Engineer: What is the target?

Analyst: Ribonuclease VapC from a Nitrososphaerota archaeon. The binder is a nanobody, binding a site made of helices and neighbouring loops.

Engineer: The target sequence is MKIFIDTSVLSDLKLPEVADEMVKRRLGADEFYLSAITHFQVLWGYSSAGLSAEKYERLLEVTEMGIAPVTRLDSEEAARMKPKRGDLLDALIAACVKRHDANIWTSDKDFLKFLPKARTRLV

The starting nanobody is QVQLQESGGGLVQPGGSLRLSCSASGSLSRVFVVGWYRQALGKQRELVANILFGLTINYIDSVKGRFTISRDNAKNMVYLQMNSLKPEDTAVYFCNAKANSKGLSPGPLDYWGQGTQVTVSS

Analyst: Numbering runs sequentially along each chain. The structures and outcomes here are computed predictions, not measurements. Each trial mutates the template, the best nanobody so far.

Engineer: Is the N100D, G103Y variant predicted to bind more strongly?

Analyst: No, more weakly, and its pose is uncertain. These CDR3 positions only graze the target, Asn100 at Gln41 and Trp44, Gly103 along the Arg85 loop. Either the added charge or the bulk could be responsible.

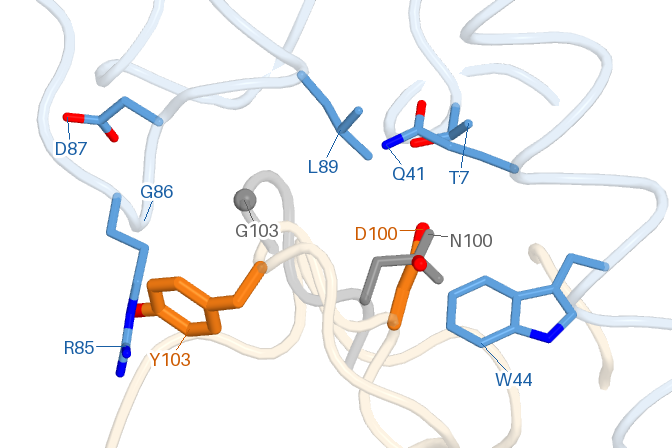
N100D and G103Y near target Trp44 and Arg85, with old side chains gray, new ones orange and target residues blue. Throughout, dashed lines are the polar contacts of just the one model drawn; the text counts only contacts that most of the models share.

Engineer: Do F53I and S101T make it stick better?

Analyst: No, predicted binding is far worse, with no reliable pose. CDR2's Phe53 packs against target Thr7, Leu10, Val42, Gly45 and Tyr46, while Ser101 only brushes target Leu89. Losing the ring is the likelier cause.

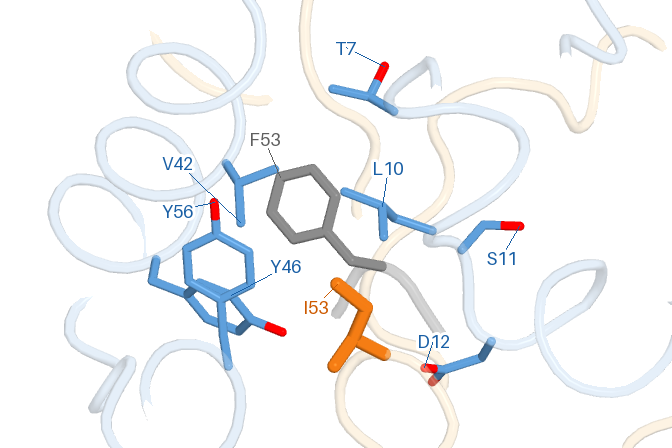
F53I near target Leu10, Val42 and Tyr46.

Engineer: Which binds tighter, the template or F53L with S105V?

Analyst: The template, by a wide predicted margin; the variant finds no dependable pose. Binder Ser105 has no steady contact to lose, suggesting that leucine cannot replace the broad ring in this pocket.

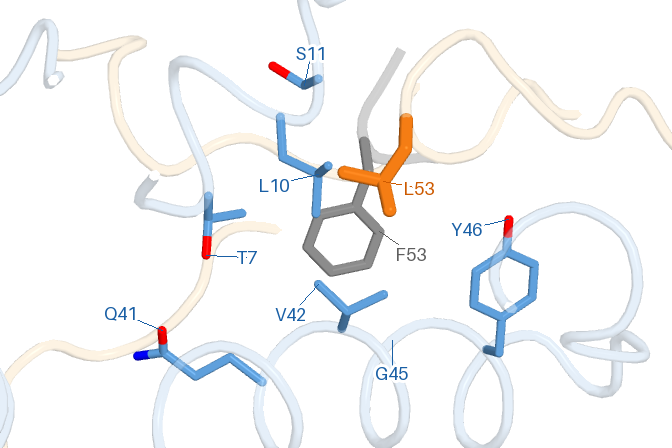
F53L near target Leu10, Val42 and Tyr46.

Engineer: Suppose we introduce S29R and F53V?

Analyst: Binding would probably weaken greatly, and the pose is unresolved. Valine is smaller still, and CDR1's Ser29, which hydrogen-bonds to target Asp108, is replaced too, so the effects are inseparable.

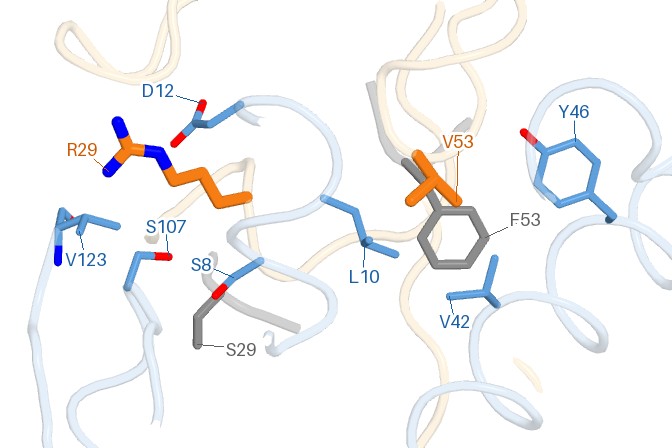
S29R and F53V near target Ser107, Leu10 and Val42.

Engineer: Is R30Y predicted to bind more strongly?

Analyst: No, far more weakly, without a credible pose. CDR1's Arg30 forms salt bridges with target Asp87, Asp90 and Asp110 and hydrogen-bonds to the Gly86 backbone. Neutral tyrosine presumably cannot satisfy that acidic cluster.

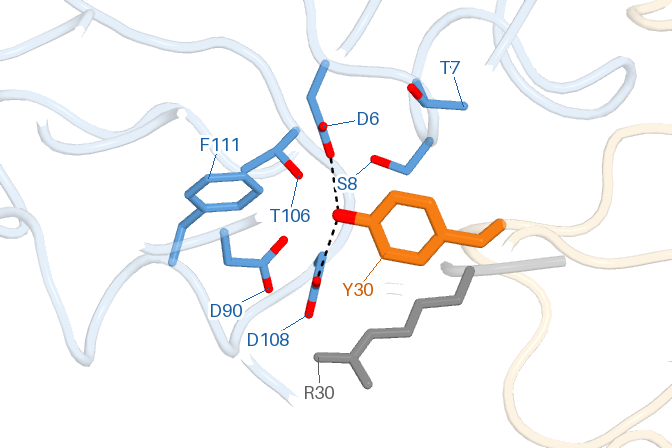
R30Y near target Asp6, Asp90 and Asp108.

Engineer: Do L28T and N100L help it stick?

Analyst: Yes, predicted binding improves, making this the template. Where Asn100 barely reached, Leu100 packs against target Thr7, Gln41 and Trp44, and binder Pro108 now meets Trp44 too. Binder position 28 makes no steady contact either way, so nonpolar packing by leucine is the likelier explanation.

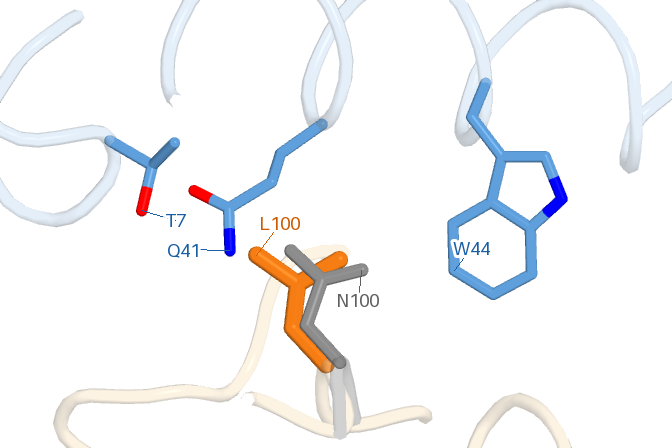
N100L near target Thr7, Gln41 and Trp44.

Engineer: Compare F53E plus P108T with the template.

Analyst: They look equivalent in the predictions, so the template stays. The pose shifts: Glu53 trades the pocket for a salt bridge with target Lys14 and a hydrogen bond to Tyr46. Thr108 leaves target Trp44 for Ser48, Ala49 and the Gly45 backbone. New polar contacts may offset the lost packing.

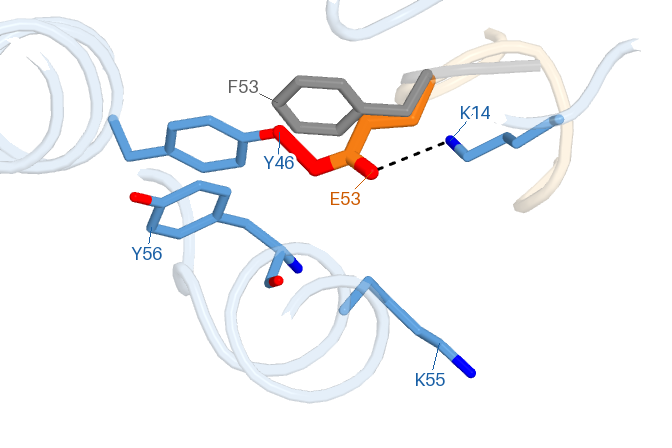
F53E near target Lys14 and Tyr46, with the old binder laid onto the new pose.

Engineer: What would L100R do?

Analyst: Binding would probably weaken. Arg100 hydrogen-bonds to target Thr7 and still touches Gln41, but loses Trp44. Nonpolar packing seems to suit this spot better than charge.

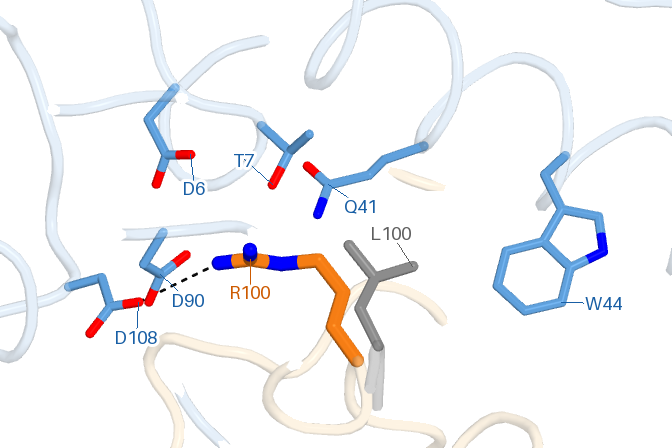
L100R near target Thr7, Gln41 and Trp44.

Engineer: Is L52F with T56D predicted to bind more strongly?

Analyst: No, more weakly. In CDR2, Phe52 keeps target Tyr46 and Leu51 and adds Ala49, while Asp56 keeps the Tyr46 hydrogen bond and adds a Lys55 salt bridge. But binder Phe53 loses target Gly45, so these additions may unsettle its fit.

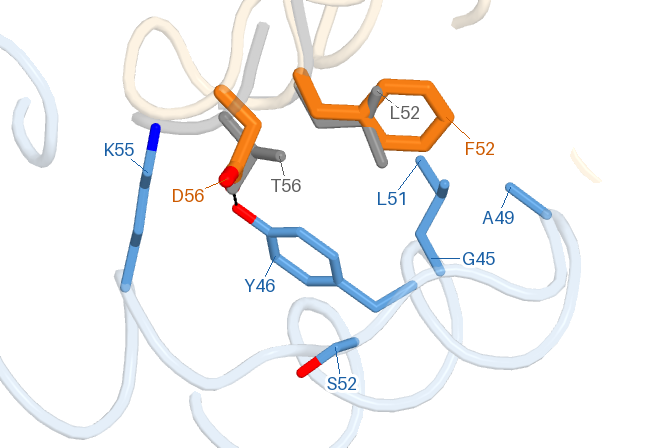
L52F and T56D near target Tyr46, Leu51 and Lys55.

Engineer: Do N50D and L52I improve sticking?

Analyst: No, predicted binding is far worse, with no trustworthy pose. Binder Asn50 skims target Leu51, and Leu52 rests on Tyr46 and Leu51. Charge beside this greasy patch, or isoleucine's different branching, may fit poorly.

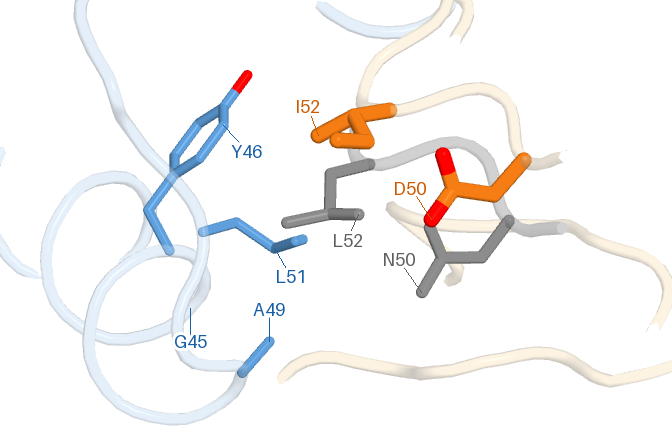
N50D and L52I near target Tyr46 and Leu51.

Engineer: Which binds tighter, the template or G107D with D110E?

Analyst: The variant, as modelled, and it becomes the template. The contacts don't explain why: in CDR3, position 107 still only grazes target Trp44, and 110 still touches nothing steadily.

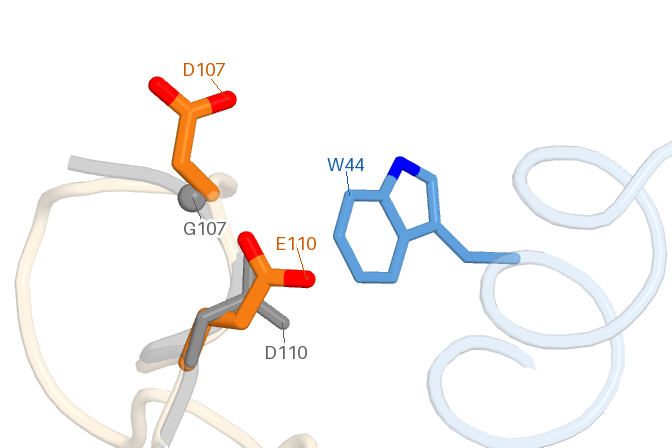
G107D and D110E, with target Trp44.

Engineer: Suppose we make L52V?

Analyst: Binding would probably weaken. Valine still meets target Tyr46 and Leu51, but binder Gly54 loses its backbone hydrogen bond to target Lys14. The shorter side chain may seat CDR2 differently.

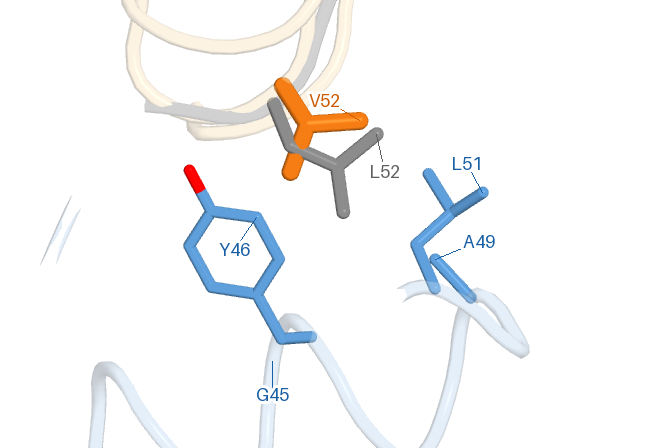
L52V near target Tyr46 and Leu51.

Engineer: Is D107G with L109P predicted to bind more strongly?

Analyst: No, it appears comparable, and the template stays. Neither new residue contacts the target steadily, though binder Phe32 gains target Trp44, and binder Leu104 gains packing and a backbone hydrogen bond with target Arg85. Asp107 seems dispensable, at least alongside Pro109.

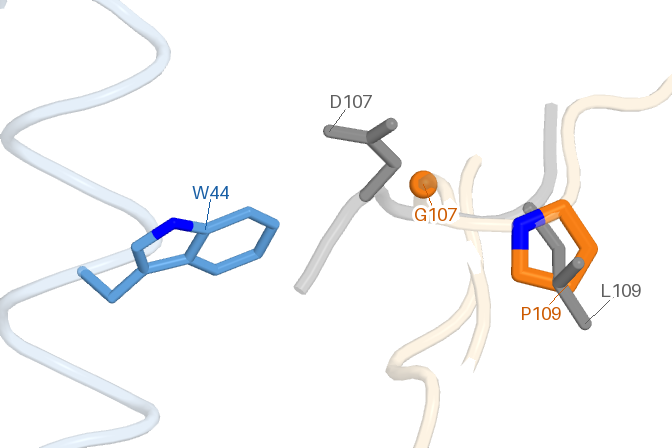
D107G and L109P, with target Trp44.

Engineer: Do L52P and L55F make it stick better?

Analyst: No, modelled binding is far worse, and no clear pose emerges. Binder Leu55 lies against target Lys14, Tyr56 and Leu59, where phenylalanine may be too large. Proline could also distort CDR2 and its grip on target Tyr46.

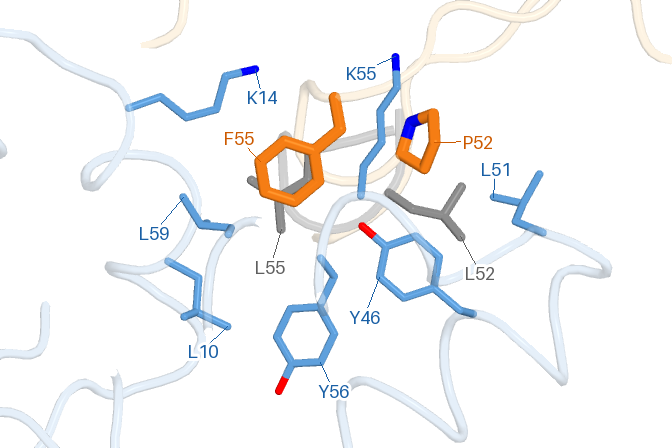
L52P and L55F near target Tyr46, Tyr56 and Leu59.

Engineer: Compare F53V plus L104W with the template.

Analyst: The template is predicted to bind far more tightly; the variant's pose is doubtful. The pocket again loses its ring, while bulky tryptophan replaces CDR3's Leu104 against target Leu88. Either could hurt.

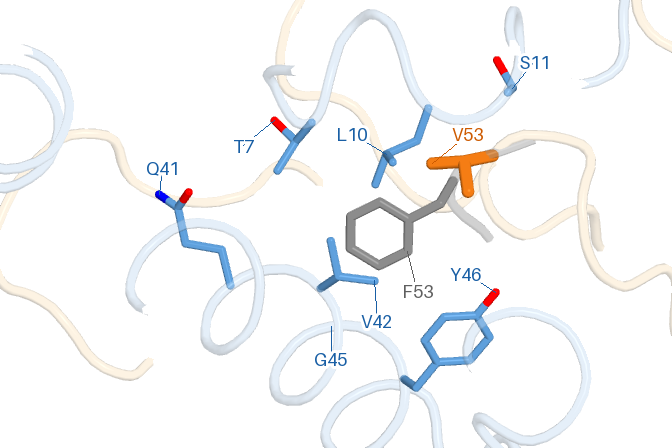
F53V near target Leu10, Val42 and Tyr46.

Engineer: What would V33N do?

Analyst: Binding would likely improve, so it joins the template. CDR1's Val33 has no steady contact, whereas Asn33 brushes target Ala49, and binder Leu52 now packs on Ala49 too. The benefit may be indirect, through better seating of CDR2.

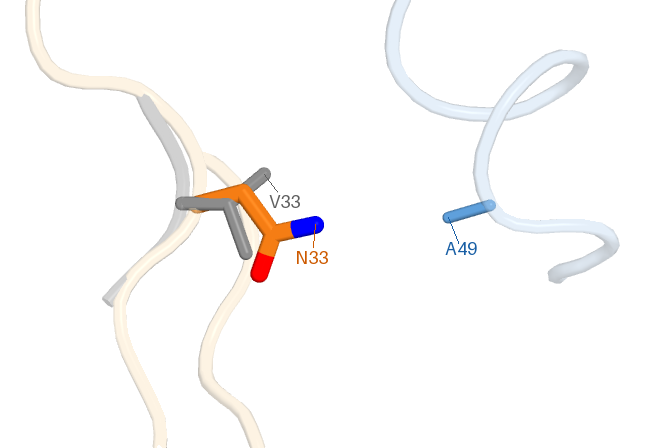
V33N near target Ala49.

Engineer: Is S29N with K102Y predicted to bind more strongly?

Analyst: No, more weakly. Asn29 adds a hydrogen bond to target Asp108. Tyr102 keeps the backbone hydrogen bonds to target Leu88 and Leu89, bonds to Asp6 and Thr7, and packs on Gln41, Leu89 and Asp90. These gains don't explain the decline; losing positive charge near the aspartates might.

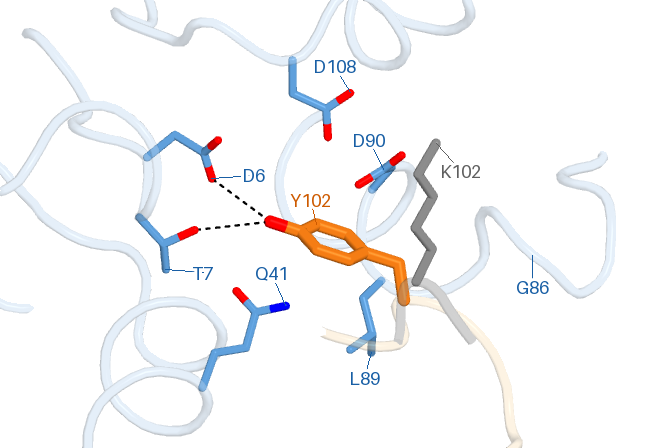
K102Y near target Asp6, Thr7 and Asp90.

Engineer: Do N50Y and L104D help it stick?

Analyst: No, predicted binding is far worse. Tyr50 packs on target Leu51, while binder Leu52 loses Leu51 and Ala49 and picks up Gly45, which binder Phe32 loses. Asp104 leaves target Leu88 for Arg85. Crowding by tyrosine and the loss of leucine's packing could both contribute.

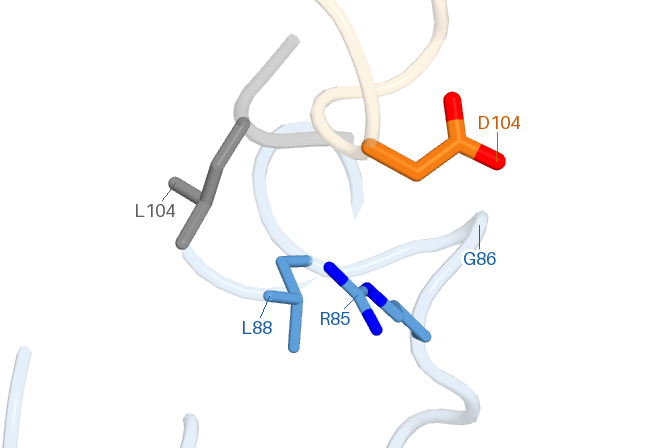
L104D near target Arg85 and Leu88.

Engineer: Which design is best overall?

Analyst: The one carrying L28T, V33N, N100L, G107D and D110E, predicted to bind far better than the start, with a confidently modelled interface. Its sequence is QVQLQESGGGLVQPGGSLRLSCSASGSTSRVFNVGWYRQALGKQRELVANILFGLTINYIDSVKGRFTISRDNAKNMVYLQMNSLKPEDTAVYFCNAKALSKGLSPDPLEYWGQGTQVTVSS

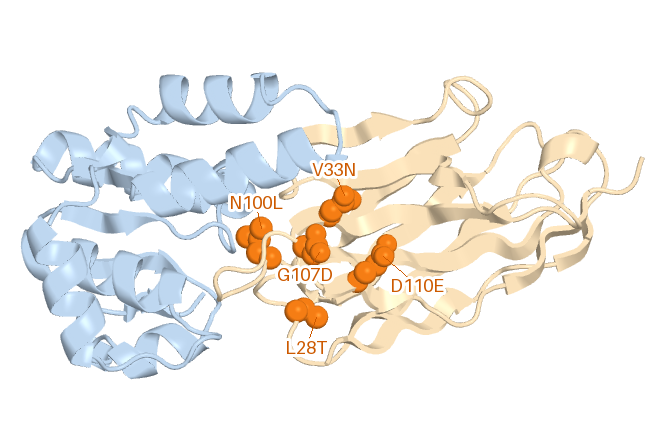
The final complex, with target pale blue, binder pale orange and side chains that differ from the start as orange spheres.

Engineer: What does this target want from a binder?

Analyst: The predictions favor a nonpolar CDR2 core: Phe53 in the pocket by target Leu10, Val42 and Tyr46, flanked by Leu52 and Leu55, with Thr56 hydrogen-bonding to Tyr46. They favor Asn33 near target Ala49, and positive Arg30 facing the target's aspartates. In CDR3, they favor Leu100 by target Thr7 and Gln41, Leu104 on target Leu88, and Lys102, whose backbone pairs with target Leu88 and Leu89.

They argue against removing the charge at binder position 30, adding charge at 100, or shortening 52. Aliphatic residues at 53 and reshaping the other contact leucines also look risky, though those changes come only in pairs. Extra contacts alone do not guarantee better predicted binding.